# Shaping a minibinder against a bacterial MmcQ-like protein

The target was a bacterial MmcQ-like protein, possibly a single domain of it.

Target sequence: MDFQQLRRYCLAKPGAIEDFPFGDDTHVIKVGGKMFALLTEKEQIPHISLKGEPEFSELLRAQYDAVKPGYHLNKRHWNTAEMDGSLPEEEVKGWIDLSYQLVVKGLKKAVRDELLM

The starting binder, a helical miniprotein of 70 residues: SVEEFYRKFPNFLATAEDADADPDFIEKAFKEFMRKVSSELSPEEAREVSPVLDEQFREFLKKVREKRAQ

Structure prediction before any mutation:
């Protein structure tokens, strides 16, 4: 997936919005005011940082060289996937889905209910 | 506008806290935030806004570093 394909997939999630709190080069994707994805591009390689359960995140890092502890983020809960062509596209989409679901699960009920409207 | 930056700054801090971002990354991002303040506001507006944001940022970053040292 290229940068725009990743970006579009993230923004297709219900209630997803794009924000630039850290600068124009850093695309923060939020749901209910909470970040579930952070996208950058370094040397023409897209990077996507995703939230995950600590044990699952550790398994991904062990399985894929292109998956690293979250750059500049909490390394227990965030991984960064370097989109260098080595990662299965459908698995990356699944990791985005899991990050989104984890963040939505952590939202207050009132905020989750607004997403359904 | 000045109002726009005062609205965006709490969002910047909240996002950095939510992500539990590294202090060095937060500092670099704050420099970029202040670069925009300087480029998008008049010199007079920037002189008014910058000390306010700098003070709030220093207090925020101090708390982040103190928490990580515990």
């Amino acid at each position: 997936m290229d940068f725009q394909q990743l970006r579009r997939y993230c923004l297709a999630k219900p209630g997803a919005i794009e924000d630039f709190p850290f600068g124009d080069d850093t695309h923060v994707i939020k749901v209910g005011g909470k970040m579930f994805a952070l996208l950058t591009e370094k040397e023409q390689i897209p990077h996507i940082s995703l939230k995950g359960e600590p044990e699952f995140s550790e398994l991904l890092r062990a399985q894929y060289d292109a998956v690293k502890p979250g750059y500049h983020l909490n390394k227990r809960h965030w991984n960064t996937a370097e989109m260098d062509g080595s990662l299965p596209e459908e698995e990356v989409k699944g990791w985005i889905d899991l990050s989104y679901q984890l963040v939505v699960k952590g939202l207050k009920k009132a905020v989750r209910d607004e997403l359904l409207m | 506008s000045v109002e726009e930056f005062y609205r965006k700054f709490p969002n910047f801090l909240a996002t950095a806290e939510d992500a539990d971002a590294d202090p060095d990354f937060i500092e670099k991002a704050f420099k970029e935030f202040m670069r925009k303040v300087s480029s998008e506001l008049s010199p007079e507006e920037a002189r008014e806004v910058s000390p306010v944001l700098d003070e709030q940022f220093r207090e925020f970053l101090k708390k982040v570093r103190e928490k990580r040292a515990q």

The target's site combined strand residues, including D19, K30, K34 and M35, with two loops, P21 to D24 and H72 to K75. The binder met it with helix 1, helix 2 and the loop between them. All structures and binding effects here were computed rather than measured, and they may be mistaken.

Each design changed the incumbent, the best sequence so far, and was compared with it.

## 1. A16Y/A21D/F25Q

Binder A16 in helix 1 and F25 in helix 2 rested against target F22, with F25 also contacting target H72. In the binder's loop, A21 grazed target H72 and L73. The changes were computed to be strongly unfavorable. No reliable binding arrangement emerged, perhaps because tyrosine crowded target F22 while glutamine removed an aromatic partner.

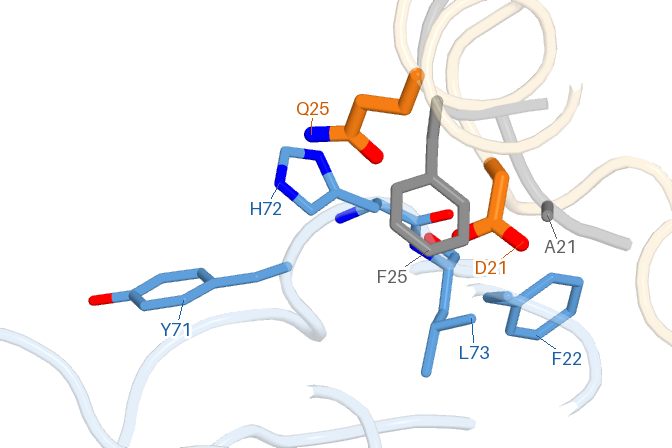
A21D and F25Q overlaid on the incumbent's pose near target F22, Y71, H72 and L73, with old side chains gray, new ones orange and target residues blue. In every panel, a dashed line is a polar contact in that particular model; the text follows the consensus of the predictions, so the two can differ.

## 2. D20G

D20, in the binder's loop, packed against target N74 and hydrogen-bonded to it, including backbone to backbone. Glycine was computed to be favorable, and this design became the incumbent.

G20 kept only the backbone bond. Binder A19 gained a backbone bond to target N74, while binder D22 gained a hydrogen bond to target H72 and lost its salt bridge to target K75. Glycine's conformational freedom probably let the two backbones fit together better.

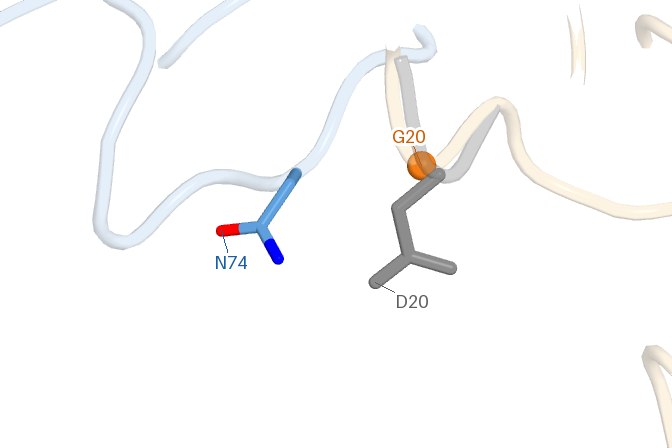
D20G beside target N74.

## 3. D22S/S38R/D54T

Binder loop residue D22 lay against target H72 and hydrogen-bonded to it, whereas S38 in helix 2 and D54 in helix 3 had no lasting target contact. Together, the changes were computed to be unfavorable. S22 retained only the backbone bond to target H72, a plausible cost, although the other changes may have contributed.

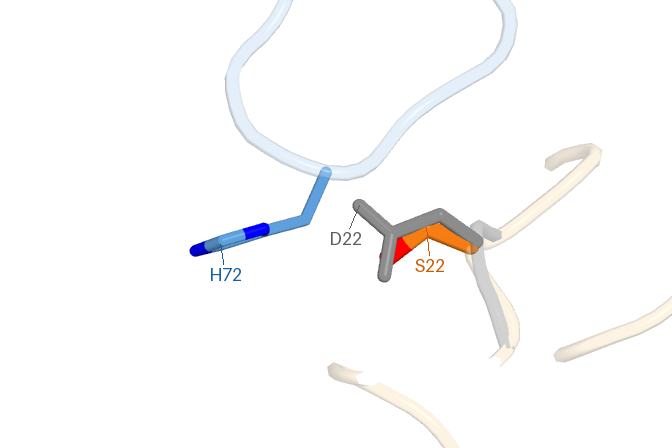
D22S beside target H72.

## 4. A16L/D18K/D22N

Binder A16 contacted target F22, and binder D22 engaged target H72. D18, in the binder's helix 1, leaned on target K34 and hydrogen-bonded to the backbone of target M35. This combination was computed to be highly unfavorable, and the binder could not be placed with confidence. Leucine may have been too bulky, or lysine repelled by target K34.

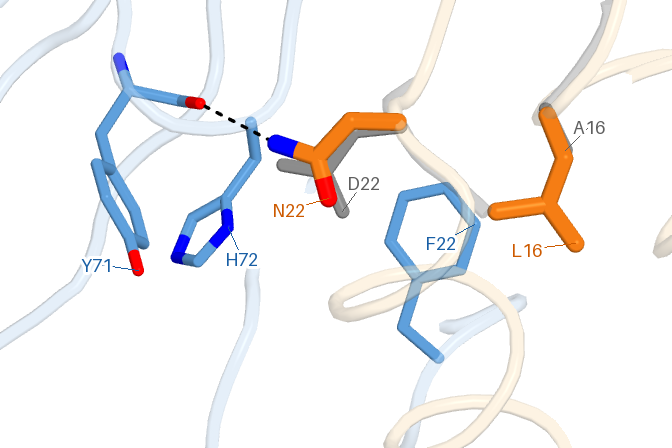
D22N and A16L near target F22, Y71 and H72.

## 5. T15V

In helix 1, binder T15 nestled against target P21, F22 and K30, hydrogen-bonding to that lysine. Valine was computed to be unfavorable.

V15 touched target P21, F22 and V28 but no longer held K30. Packing of binder D18 and A19 against target K34 and M35, respectively, also disappeared. Valine resembles threonine in shape but has a methyl in place of the hydroxyl, so that hydroxyl probably helped position the helix.

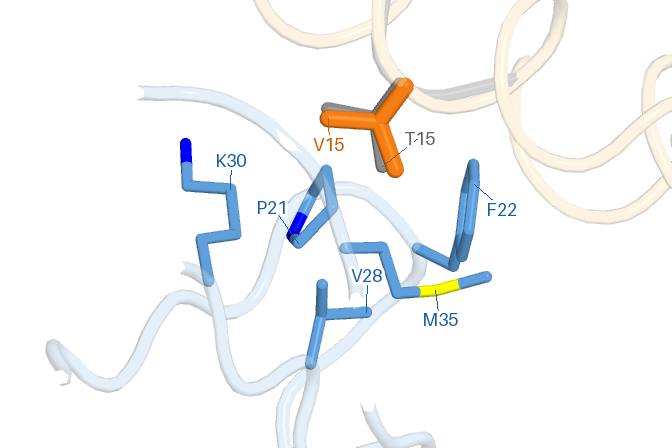
T15V among target P21, F22, V28, K30 and M35.

## 6. G20T/D22S

Binder G20 bonded to the backbone of target N74, and binder D22 to target H72. The pair of changes was computed to be unfavorable. Both positions kept their backbone bonds, but S22 lacked aspartate's additional bond to target H72, and binder A19 lost its bond to target N74. Branched threonine may have restricted the loop, though serine could share the blame.

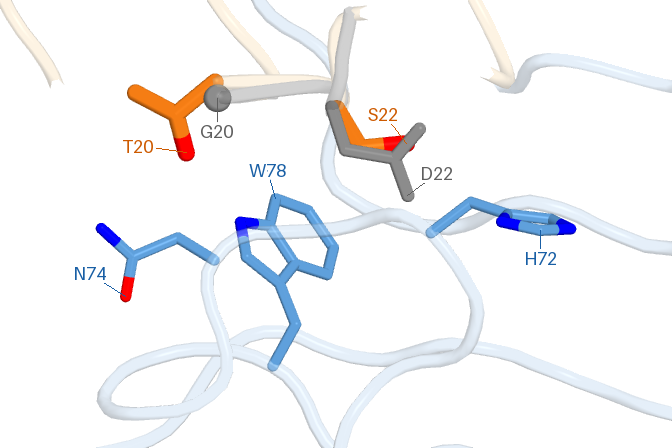
G20T and D22S near target H72, N74 and W78.

## 7. D22E/A29S

Binder D22 sat against target H72, while A29 in helix 2 touched target F22. These changes were computed to be favorable and joined D20G in the incumbent.

E22 kept the backbone bond and packing with target H72, gave up the additional hydrogen bond, and formed a salt bridge with target K75. S29 still touched target F22, while binder D18 slipped off target K34. Glutamate's longer reach could explain the gain, but it was not tested apart from A29S.

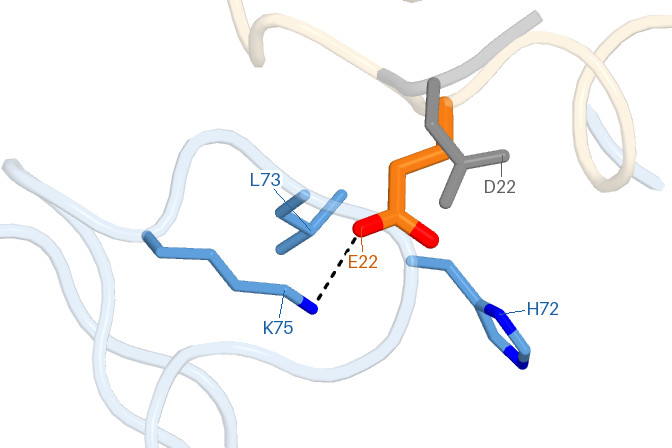
D22E with target H72, L73 and K75.

## 8. A19G

At the end of helix 1, binder A19 touched target M35 and bonded to the backbone of target N74. Removing its methyl group was computed to be neutral, so the incumbent stayed. G19 kept the backbone bond without the packing, suggesting that the methyl offered little net benefit.

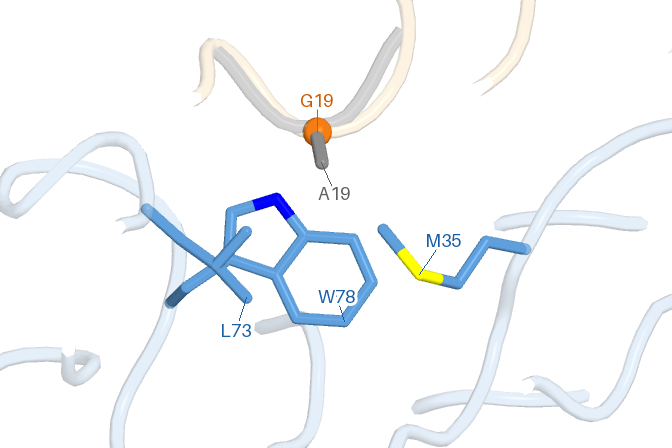
A19G near target M35, L73 and W78.

## 9. A16L/G20V

Binder A16 lay against target F22, and G20 paired with the backbone of target N74. Enlarging both was computed to be strongly unfavorable.

The new residues kept those contacts, and V20 added packing against target N74. However, binder S29 lost target F22, and binder K36 lost its salt bridge to target D24. The extra bulk may have displaced helix 2, a cost easily missed by inspecting only the changed residues.

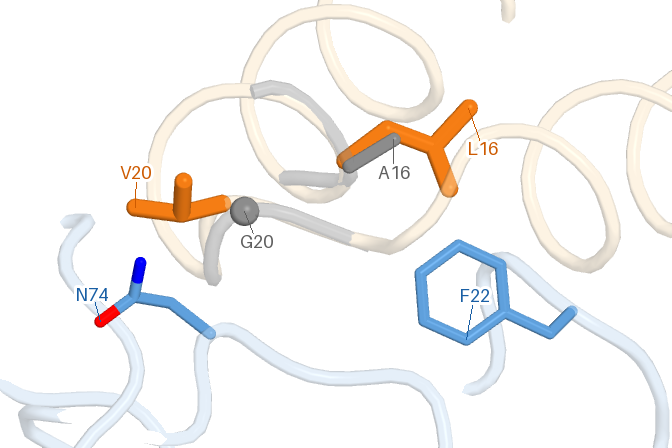
G20V and A16L with target F22 and N74.

## 10. F12M/D18R/F25Q

Binder F12 in helix 1 and F25 both contacted target F22, F25 also met target H72, and binder D18 bonded to the backbone of target M35. The result was computed to be very unfavorable, with no dependable model of the complex. Lost aromatic packing and a positive charge near target K34 were both plausible causes.

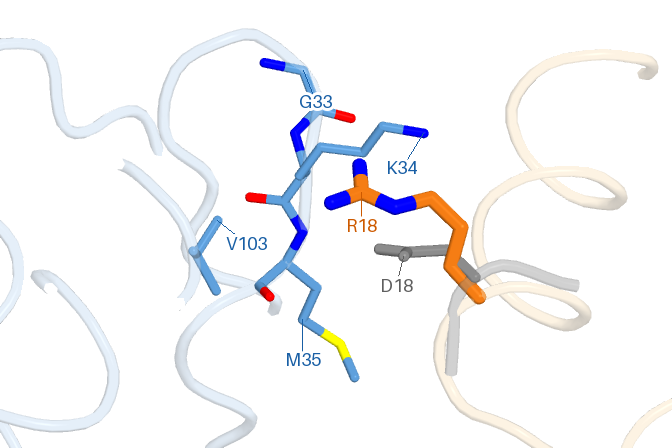
D18R overlaid on the incumbent's pose near target G33, K34, M35 and V103.

## 11. E4L/A19G/E55P

Binder E4 in helix 1 and E55 in helix 3 had no persistent target partners, while A19 contacted target M35 and N74. Computed to be favorable, all three changes entered the incumbent.

G19 kept only its backbone bond to target N74, and neither L4 nor P55 engaged the target. Since A19G alone had been neutral, the other changes probably mattered, but the contacts did not explain how.

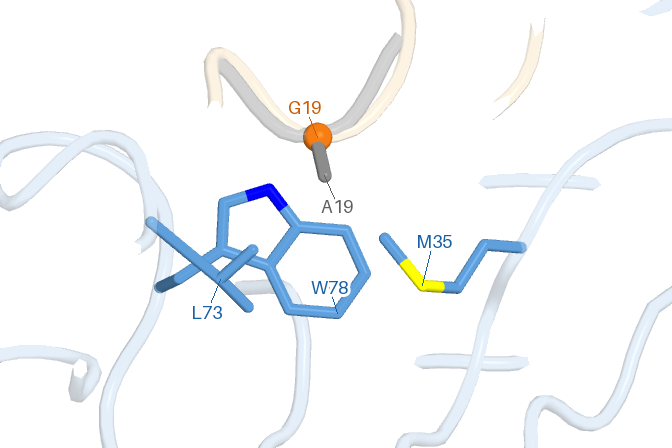
A19G beside target M35, L73 and W78.

## 12. F12L

The ring of binder F12 rested on target F22. Leucine was computed to be neutral and was not adopted. It only brushed target P21 and F22, suggesting that close aromatic packing here was dispensable.

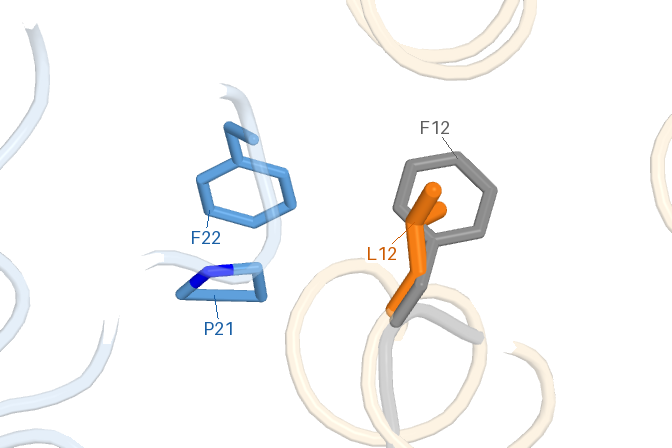
F12L beside target P21 and F22.

## 13. D18Q

In this incumbent, binder D18 again touched target K34 and still bonded to the backbone of target M35. The change was computed to make little difference and was left behind. Q18 preserved those contacts, and both it and binder T15 gained packing against target M35. Hydrogen bonding therefore seemed to matter more here than negative charge.

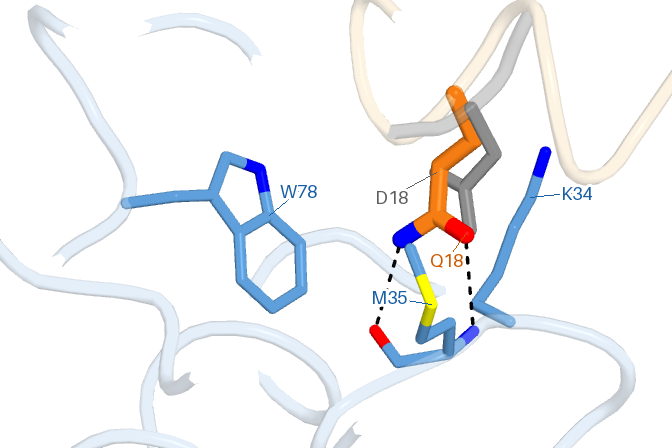
D18Q with target K34, M35 and W78.

## 14. E32K/R65K

Binder E32 in helix 2 skimmed target F22 and G23, while R65 in helix 3 had no stable target contact. The design was computed to be neutral, leaving the incumbent in place. K32 formed a salt bridge with target D25, whose benefit may have been offset by the cost of shedding water.

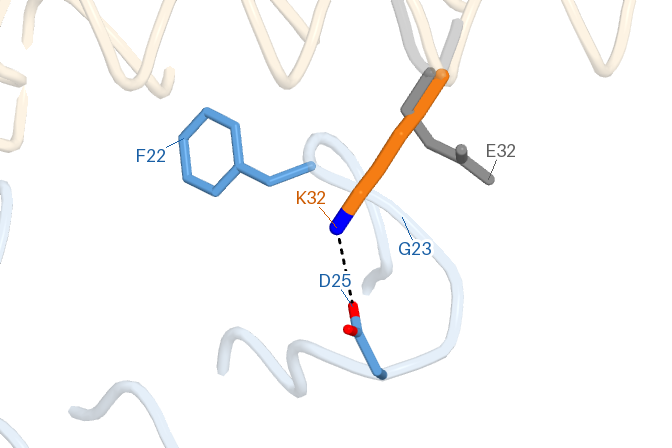
E32K near target F22, G23 and D25.

## 15. D24E

The binder's own D24, in helix 2, made no sustained contact with the target. Lengthening it was computed to be neutral, and aspartate stayed. E24 carried the same charge and likewise found no partner.

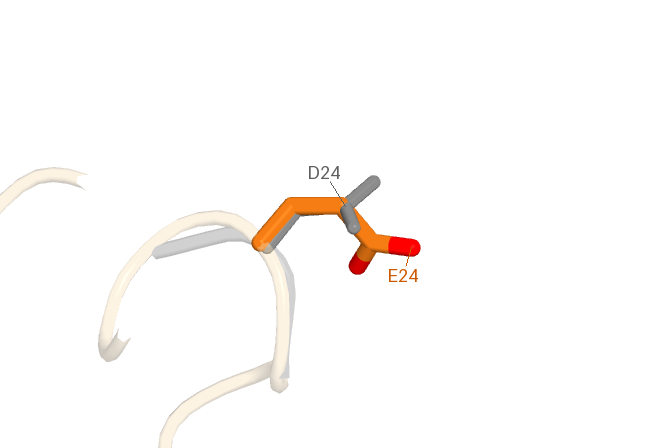
D24E, with no target residue near enough to draw.

## 16. K62R/K67R

Neither of these lysines in the binder's helix 3 consistently touched the target. Their replacement was computed to be neutral and was not kept. The arginines also stayed off the interface, which probably explained the result.

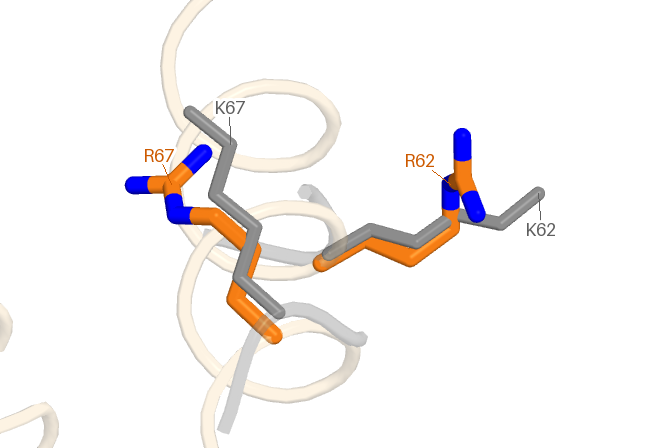
K62R and K67R, with no target residue close enough to show.

## 17. N11Y/K36N

Binder N11 in helix 1 hydrogen-bonded to target D19 and K30, and binder K36 in helix 2 formed a salt bridge with target D24. Replacing both was computed to be strongly unfavorable.

Y11 merely grazed target K30 and N36 had no steady partner, although binder T15 gained contact with target V28. The lost polar links probably drove the decline, but their separate contributions remained unknown.

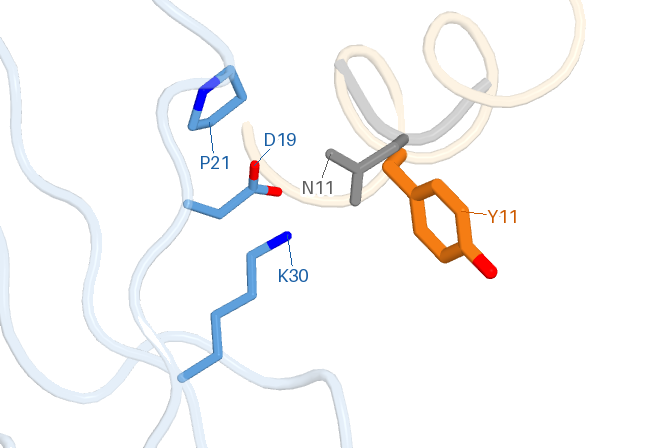
N11Y near target D19, P21 and K30.

## The final design and what the target wants

Design 11 was the best overall, carrying E4L/A19G/D20G/D22E/A29S/E55P. It was computed to be far more favorable than the start, with a confidently predicted interface.

Final sequence: SVELFYRKFPNFLATAEDGGAEPDFIEKSFKEFMRKVSSELSPEEAREVSPVLDPQFREFLKKVREKRAQ

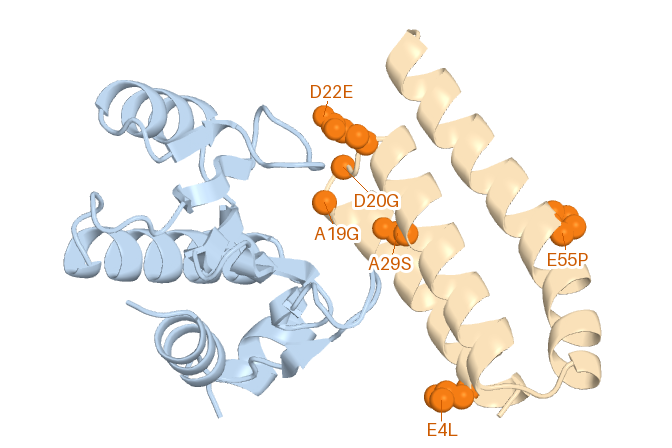
The final complex, with the target pale blue, the binder pale orange and side chains that differ from the start as orange spheres.

The predictions favored surrounding target F22 with binder F12, T15, A16, F25 and S29. Position 12 tolerated leucine, whereas every design that enlarged A16 or replaced F25 with glutamine fared much worse, always alongside other changes.

Around that patch, they favored matched polar groups: binder N11 for target D19 and K30, the T15 hydroxyl for target K30, and binder K36 for target D24. Either aspartate or glutamine at binder position 18 suited the backbone of target M35. Against the target's H72 to K75 loop, the preferred binder offered backbone hydrogen bonds, with a small residue at 19, glycine at 20 and a glutamate at 22 that also reached target K75.

The predictions argued directly against valine at binder position 15. On the less certain evidence of combined changes, they also favored avoiding bulk at 16, positive charge at 18, branched residues at 20, and loss of the acid at 22, the ring at 25 or the polar links at 11 and 36.